Substitutions in a minibinder against a bacterial acyl-CoA thioesterase

The target is a bacterial acyl-CoA thioesterase of the YbgC/FadM family: MPTKEQVQPFRVYMEDVDAQGIVYYANYLRFFERGRSELLEALGVPMARAADPDCRLVIYEIRVQYRRPALLGDMIEVVTSVERMSEYRLTFRQQVRRRGETEPLVKGEVDIVAIGPDGAVKELPPFFDAI

The starting design is an 81-residue minibinder: MARLFDETVEILIRRAREALGIEDDEDYVIEREGRVGNIAFVAARRRDSPTTLVVHRPLDPSAPAVSEDQDIEVLDAVFRS

Folding the sequences together gives this model.
């Protein structure tokens, strides 16, 4: 079962956009990362646990649809939920939408797995058992 | 030399559309595929709009990349040119 959605508002600033006032596409992955970090904190999984060198959370696959760009001065919302897909994988479902709109500007899914010190995939740590 | 994908890019794009809940029947045209470090990617554009779908996955599924920097660089490769 997916978790309740977490919403993180951001203002689009001059530093986020190109000369035409359009958000650089790479910045959406950074917005998504912040959204995931906030959701995990809210679920009781602090960021230090996600970076544990014995059990590090890493991106396995990203699937993103870029529909319309966010623009300079927009108030956008990063909407994030997570579902445990197996003993090995979390899937984060994320979108960017302009505040007051229901249709997303960007839709994404990010698969996260745990790796050990040898870089091989291992089972998710036990603090994800509640998800 | 490692293969970019175990399956055809058409299958990969179809699965990504299903996962994202994309309901339209429009064809996505493969615009670019390639790699950045240990990340393989494919970018497909919807024929009737600038809407673009990008999939990033590890070249080696048993040893995924540990850094988001490569995933960010994929987007520069897809959209900057």
């Amino acid at each position: 079962m997916p978790t309740k959605e977490q919403v993180q508002p951001f203002r689009v600033y001059m530093e986020d956009v190109d000369a035409q006032g359009i958000v650089y596409y790479a910045n959406y992955l950074r917005f998504f990362e912040r959204g995931r970090s906030e959701l995990l904190e809210a679920l009781g999984v602090p960021m230090a646990r996600a970076a544990d060198p014995d059990c590090r959370l890493v991106i396995y696959e990203i699937r993103v649809q870029y529909r319309r760009p966010a623009l300079l001065g927009d108030m956008i919302e990063v909407v994030t939920s997570v579902e445990r897909m197996s003993e090995y994988r979390l899937t984060f479902r994320q979108q960017v939408r302009r505040r007051g709109e229901t249709e997303p500007l960007v839709k994404g899914e990010v698969d996260i797995v745990a790796i050990g010190p040898d870089g091989a995939v291992k089972e998710l740590p036990p603090f994800f058992d509640a998800i | 030399m490692a293969r970019l994908f175990d399956e055809t890019v058409e299958i990969l794009i179809r699965r990504a559309r299903e996962a994202l809940g994309i309901e339209d029947d429009e064809d996505y045209v493969i615009e670019r595929e390639g790699r950045v470090g240990n990340i393989a990617f494919v970018a497909a554009r919807r024929r009737d709009s600038p809407t673009t779908l990008v999939v990033h996955r590890p070249l080696d599924p048993s040893a995924p990349a540990v850094s988001e920097d490569q995933d960010i660089e994929v987007l520069d490769a897809v959209f900057r040119s």

The site combines an exposed β-strand with neighboring helices. Binder strand 3 pairs with the backbone of target Ile62, Val64 and Tyr66. Binder helix 1 lies against target Arg63, while helix 2 covers a largely hydrophobic patch formed by target Tyr25, Ala26, Leu29 and Tyr66.

All structures and binding changes here are computed, and none has been checked by experiment. Each mutant is built from and compared with the template, the best design so far.

1. S62G/L75T/F79L alters a loop serine that grazes target Gly119 and two helix 2 residues: Leu75, against target Ala26, Leu29 and Tyr66, and Phe79, against Tyr25 and Tyr66. Predicted binding is reduced. Thr75 only brushes the patch and Leu79 keeps just target Tyr25, suggesting a loss of hydrophobic burial, although Gly62 may also contribute.

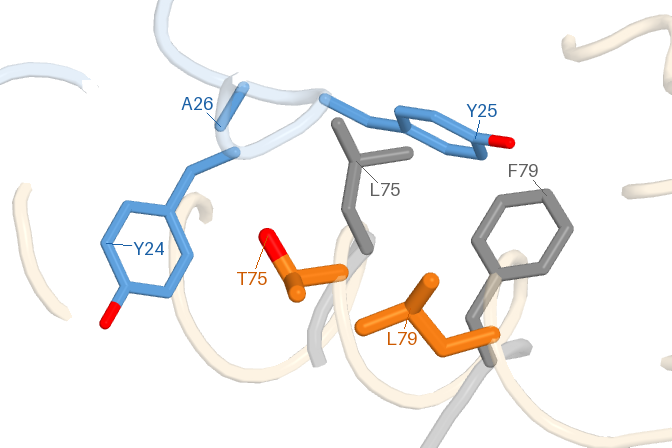
L75T and F79L near target Tyr24, Tyr25 and Ala26, with the old binder overlaid on the new pose (old side chains gray, new ones orange, target residues blue). The close-ups each come from a single predicted structure, whose polar contacts are dashed; the text counts only contacts that most of the models share.

2. In A19L/T52I/V66A, Ala19 of helix 1 starts in faint contact with target Arg63 and Glu109, Thr52 pairs with the target Tyr66 backbone, and loop residue Val66 skims target Arg56 and Ile115. The mutant outperforms the template in silico and replaces it. Leu19 packs against target Arg63, Ile52 keeps the pairing, and Ala66 makes no lasting contact. Binder Arg15 gains a salt bridge to target Glu61, while binder Ala16 and Leu20 leave Arg63. Helix 1 may be better seated, but no single substitution can take the credit.

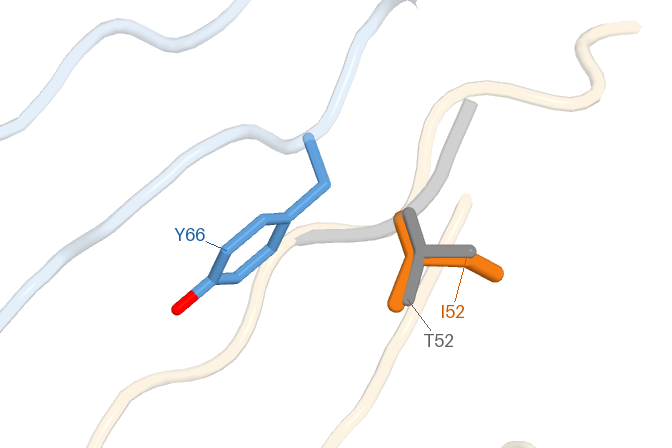
T52I beside target Tyr66.

3. L53R/R57M/L75R replaces Leu75 on the patch and two strand 3 residues: Leu53, against target Val64 and Gln65, and Arg57, which lies on target Tyr60 and forms a salt bridge with Glu61. The set is predicted to destabilize the complex severely. No reliable pose emerges, so the new contacts are unknown. Removing a salt bridge and bringing charge to a hydrophobic patch are both plausible causes.

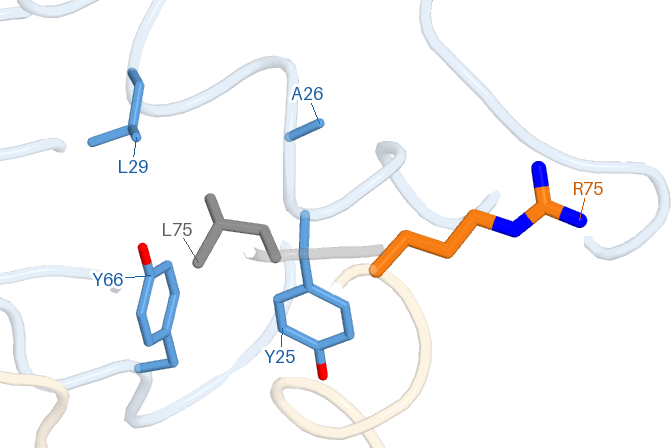
L75R laid onto the template's pose, with target Tyr25, Ala26, Leu29 and Tyr66.

4. L53S/R57K/A63L changes the same two strand residues, along with loop residue Ala63, which lightly touches target Arg56. This mutant underperforms in silico. Lys57 preserves the salt bridge to target Glu61, but Ser53 scarcely reaches target Val64 and Gln65, and Leu63 finds no steady partner. Lost packing at position 53 may be part of the cost.

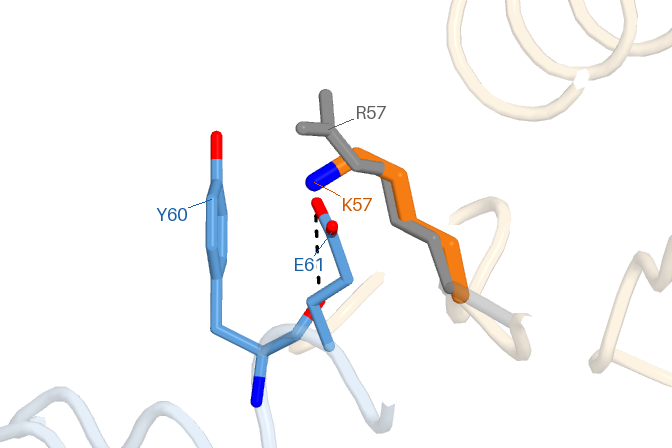
R57K with target Tyr60 and Glu61.

5. S62Q/A63K/L75F acts on Ser62, which rests on target Gly119, Ala63, near target Arg56, and Leu75, which spans the patch. Predicted binding is greatly reduced. Gln62 keeps its neighbor and Lys63 has no stable contact. Phe75 meets target Tyr24, Tyr25 and Ala26 but leaves Leu29 and Tyr66, so the ring may fit poorly where the branched leucine sits.

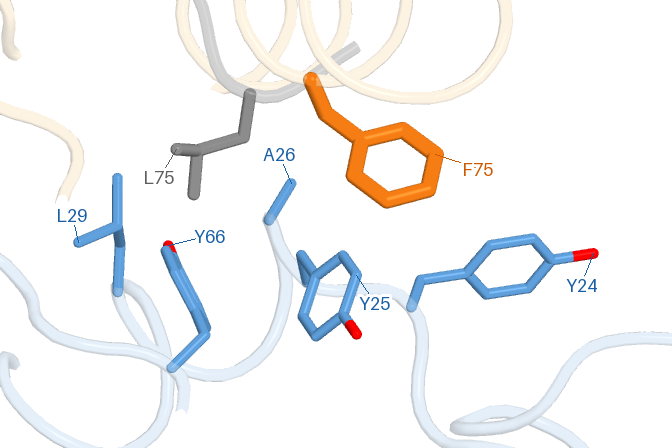
L75F among target Tyr24, Tyr25, Ala26, Leu29 and Tyr66.

6. R57E/S62L/D76E exchanges Arg57, the partner of target Glu61, Ser62, on target Gly119, and Asp76 of helix 2, which grazes target Ala26. The mutant underperforms badly in silico and cannot be placed with confidence. Repulsion between binder Glu57 and target Glu61 is a reasonable guess, though there are no contacts to support it.

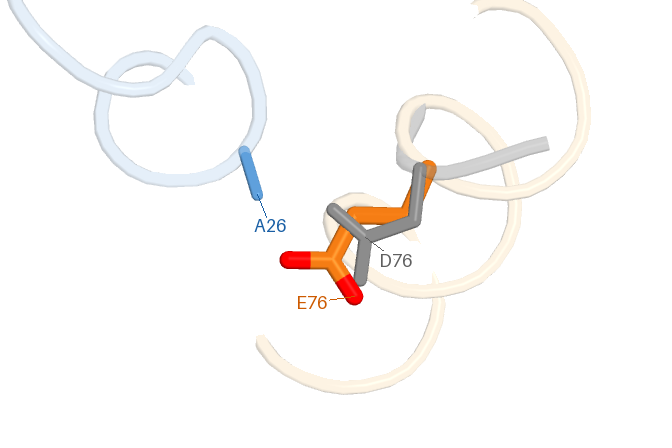
D76E laid onto the template's pose, beside target Ala26.

7. H56A shortens a strand 3 residue that both pairs with the backbone of target Ile62 and packs against that residue. The substitution is predicted to destabilize the complex. Ala56 retains the backbone hydrogen bonding but loses the packing, which suggests that the histidine side chain adds something beyond strand pairing.

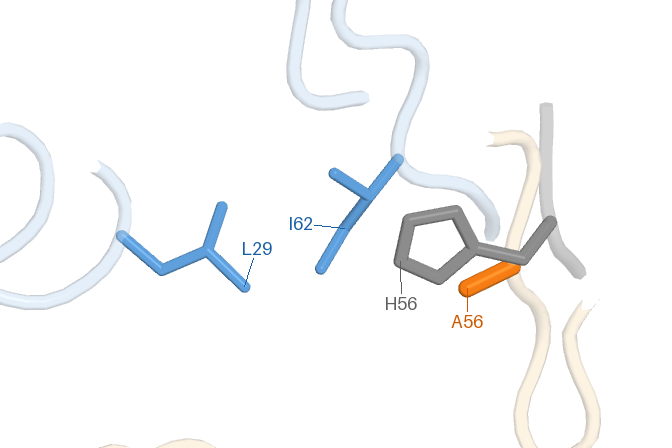
H56A with target Leu29 and Ile62.

8. P64R replaces a loop proline that has no persistent target contact in the template. Predicted binding is improved, and this mutant becomes the template. Arg64 hydrogen-bonds through its backbone to target Arg56, lies along Val58 and Ile59, and bonds to the Ile59 backbone. Binder Pro61 also gains contact with target Tyr60, and binder Glu68 a salt bridge with target Arg36. The long side chain, and a backbone freed from the proline ring, probably let the loop engage the target strand.

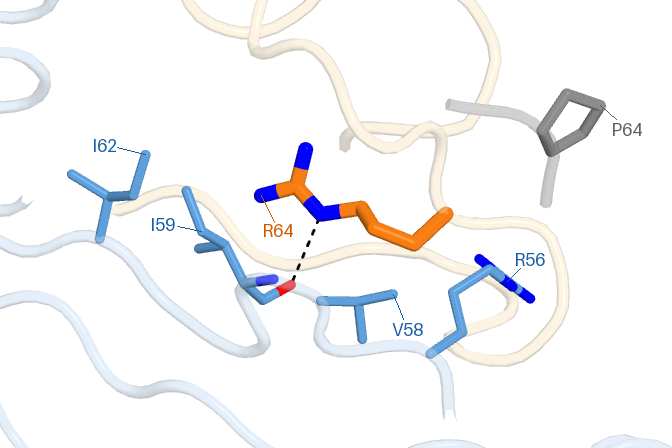
P64R with target Arg56, Val58, Ile59 and Ile62, the old binder overlaid on the new pose.

9. R15H changes the helix 1 arginine that forms a salt bridge with target Glu61 while lying near the like charge of target Arg63. Predicted binding is sharply reduced. His15 hydrogen-bonds to Glu61, but the salt bridge is gone. Histidine is shorter and mostly neutral, so the ion pair appears to be worth more than any relief from repulsion.

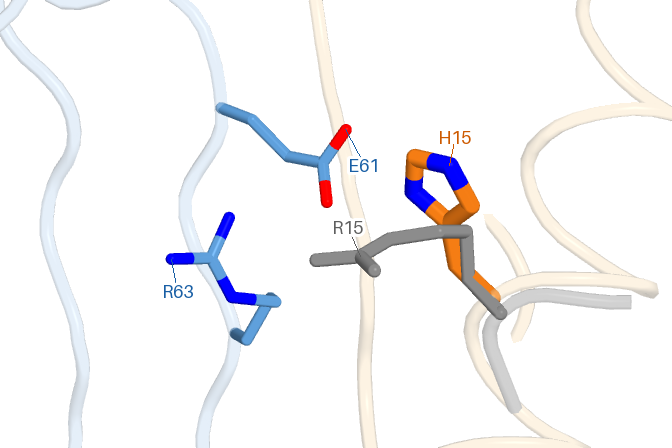
R15H with target Glu61 and Arg63.

10. L53N/D71F/L75M replaces Leu53, on target Val64 and Gln65, Asp71 of helix 2, on target Ile62, and Leu75, on the patch. The combination underperforms by a wide margin in silico. Asn53 hydrogen-bonds to target Gln65, Phe71 meets target Ile59 and Ile62, and Met75 keeps the leucine's partners. These contacts do not explain the drop, although binder Leu19, Ser62 and Arg64 lose interactions elsewhere.

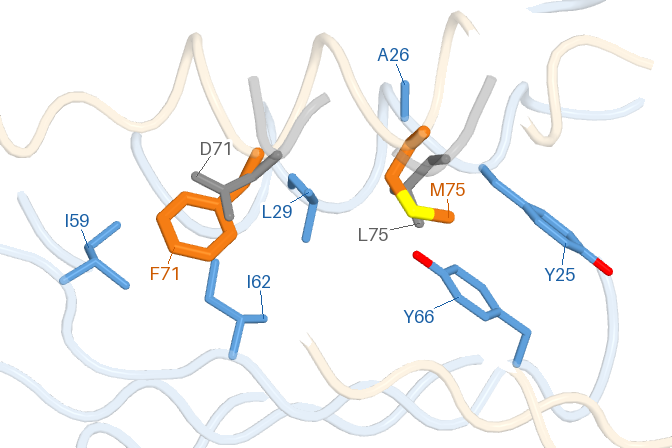
L75M and D71F with target Tyr25, Ala26, Leu29, Ile59, Ile62 and Tyr66.

11. R15H/T51Q/V54F involves Arg15, paired with target Glu61, loop residue Thr51, against target Arg67, and Val54 of strand 3, which bonds to the target Val64 backbone and touches Tyr66. The complex is predicted to be strongly destabilized. Gln51 adds a hydrogen bond to target Gln65 and Phe54 keeps the strand pairing, but neither Phe54 nor binder Phe79 now packs against target Tyr66. His15 again lacks the salt bridge, and that substitution alone could account for the result.

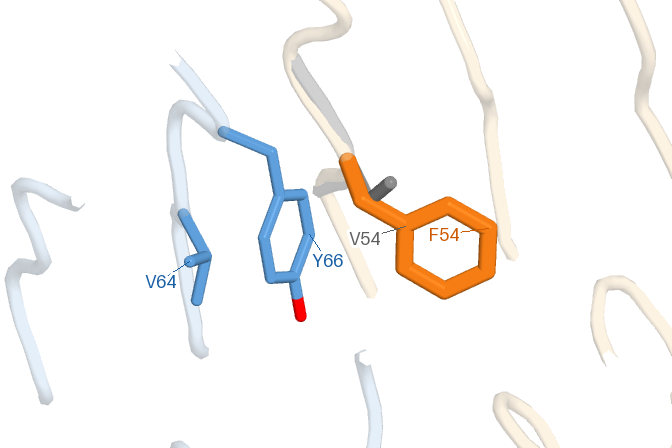
V54F with target Val64 and Tyr66.

12. D71F on its own replaces the aspartate lying against target Ile62. The mutant falls far short of the template in silico. Phe71 reaches both target Ile59 and Ile62, yet binder Pro61 leaves target Tyr60 and binder Ser62 loses its backbone hydrogen bond to target Arg56. That bond also disappears in mutant 10, so the bulky ring may disturb the seating of the loop.

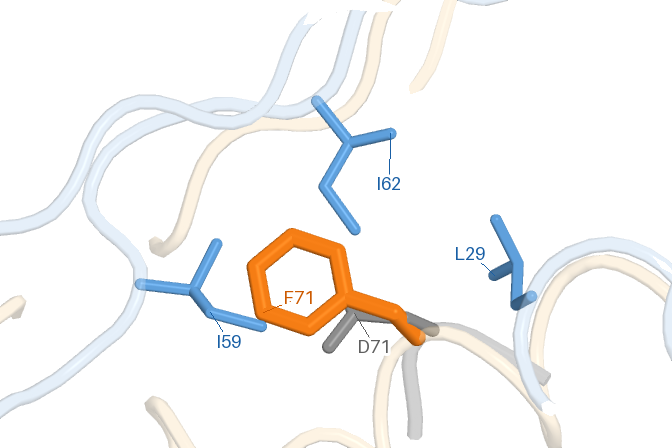
D71F with target Leu29, Ile59 and Ile62.

13. T51S/H56A/S62D alters Thr51, on target Arg67, His56, on target Ile62, and Ser62, which touches target Gly119 and bonds to Arg56. A large reduction in predicted binding follows. Ser51 and Asp62 make only glancing contacts, Ala56 keeps only its backbone pairing, and both Asp62 and binder Arg64 lack the bond to target Arg56. The weakened loop contacts probably add to the cost of H56A.

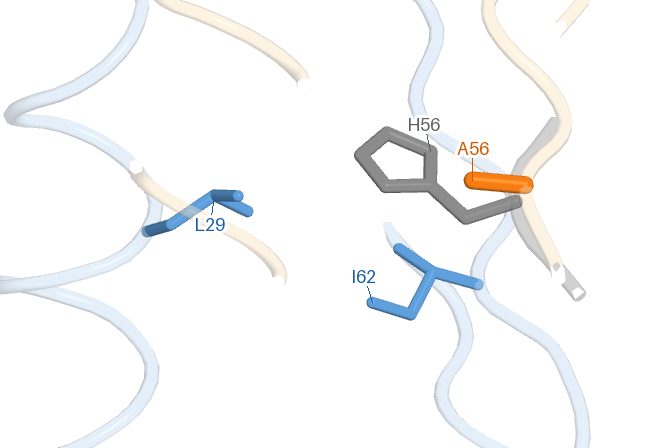
H56A in this mutant, with target Leu29 and Ile62.

14. In L12I/E68M/D71T, Leu12 of helix 1 initially skims target Glu61, loop residue Glu68 pairs with target Arg36 and touches Ile59, and Asp71 rests on target Ile62. The mutant heavily underperforms in silico. Ile12 has no steady contact, Met68 moves to target Leu29 and Glu33, and Thr71 only brushes Leu29 and Ile62. The missing salt bridge and looser packing are likely contributors.

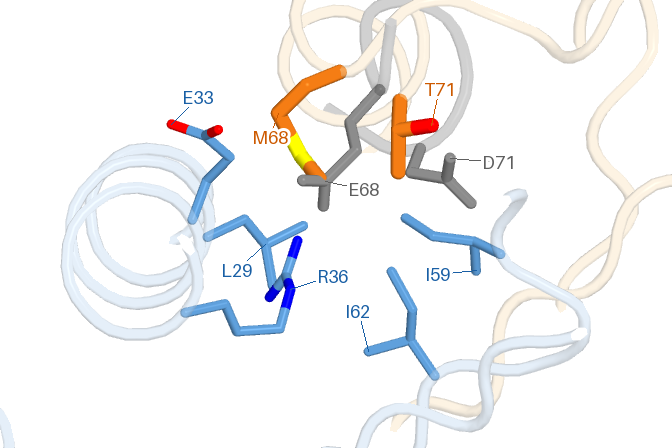
E68M and D71T with target Leu29, Glu33, Arg36, Ile59 and Ile62.

15. A63L enlarges a loop alanine that has no regular target contact in this template. Predicted binding is reduced. Leu63 grazes target Ile115 and Val121, the binder shifts, and its Arg64 and Glu68 lose their bonds to target Arg56 and Arg36, respectively. The added bulk seems to gain little while unsettling its neighbors.

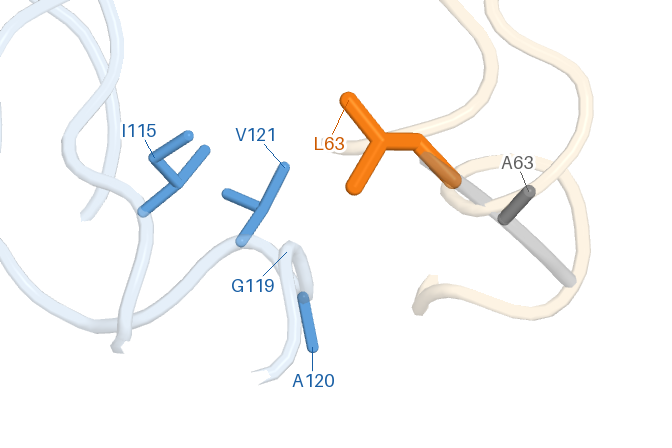
A63L with target Ile115, Gly119, Ala120 and Val121, the old binder overlaid on the new pose.

16. F79R replaces the helix 2 ring that sits against target Tyr25 and Tyr66. It is predicted to destabilize the complex. Arg79 forms a salt bridge with target Asp18 and touches target Ile22 and Tyr25, but gives up Tyr66, as Leu79 does in mutant 1. Binder Arg64 and Glu68 again lose bonds, and the new ion pair apparently cannot repay these losses.

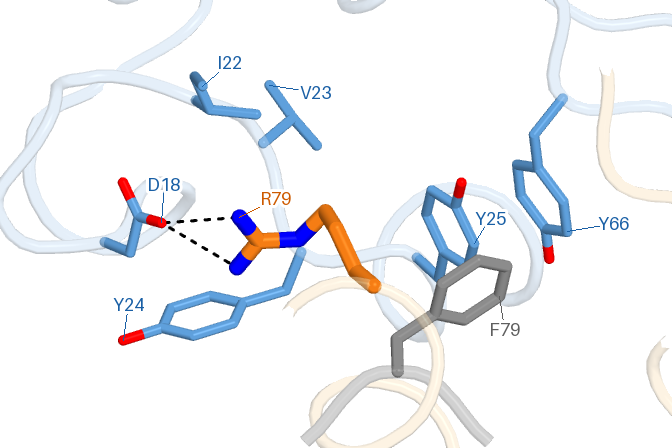
F79R with target Asp18, Ile22, Val23, Tyr24, Tyr25 and Tyr66.

17. P50I/R64H/L75A changes loop residue Pro50, in light contact with target Tyr66, Arg64, on target Arg56, Val58 and Ile59, and Leu75, on the patch. Predicted binding is much reduced. Ile50 meets target Gln65, His64 has no lasting contact, and Ala75 reaches only target Ala26. The pose shifts and binder Thr51 takes over from Ile52 in pairing with target Tyr66, plausibly because two anchors are weakened together.

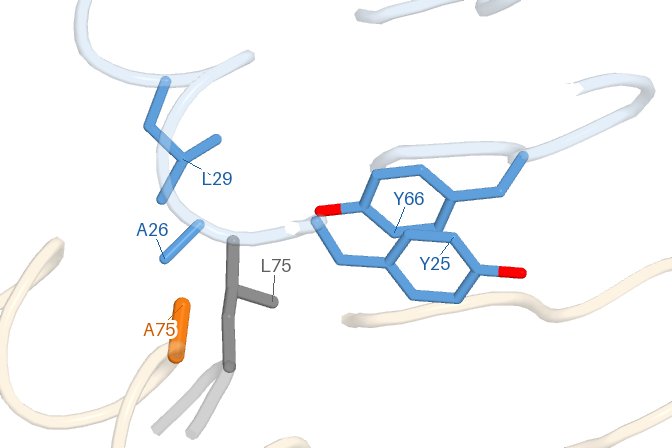
L75A with target Tyr25, Ala26, Leu29 and Tyr66.

The best design overall is mutant 8, which carries A19L/T52I/P64R/V66A, outperforms the starting design in silico and has a confidently modelled interface: MARLFDETVEILIRRARELLGIEDDEDYVIEREGRVGNIAFVAARRRDSPTILVVHRPLDPSARAASEDQDIEVLDAVFRS

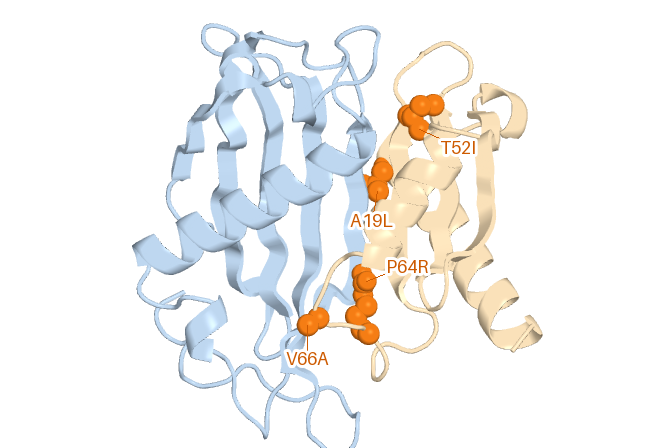
The final complex, with the target pale blue, the binder pale orange and the side chains that differ from the start as orange spheres.

The predictions favor a binder that extends the target's sheet, with positions 52, 54 and 56 paired to target Tyr66, Val64 and Ile62. Along this strand the best design has leucine at 53, valine at 54 and histidine at 56, whose packing alanine does not replace. On helix 2, Leu75 and Phe79 suit the hydrophobic patch around target Tyr25 and Tyr66. Every mutant that alters Leu75 underperforms in silico, though each also carries other substitutions.

Around this core, the predictions favor complementary charges: arginines at binder positions 15 and 57 for target Glu61, and glutamate at 68 for target Arg36. Arginine at 64 ties the binder's loop to target Arg56, Val58 and Ile59, and leucine at 19 covers target Arg63. They disfavor an aromatic ring at 71, added bulk at 63, histidine at 15 and arginine at 79, each of which makes some contact of its own but costs interactions already in place.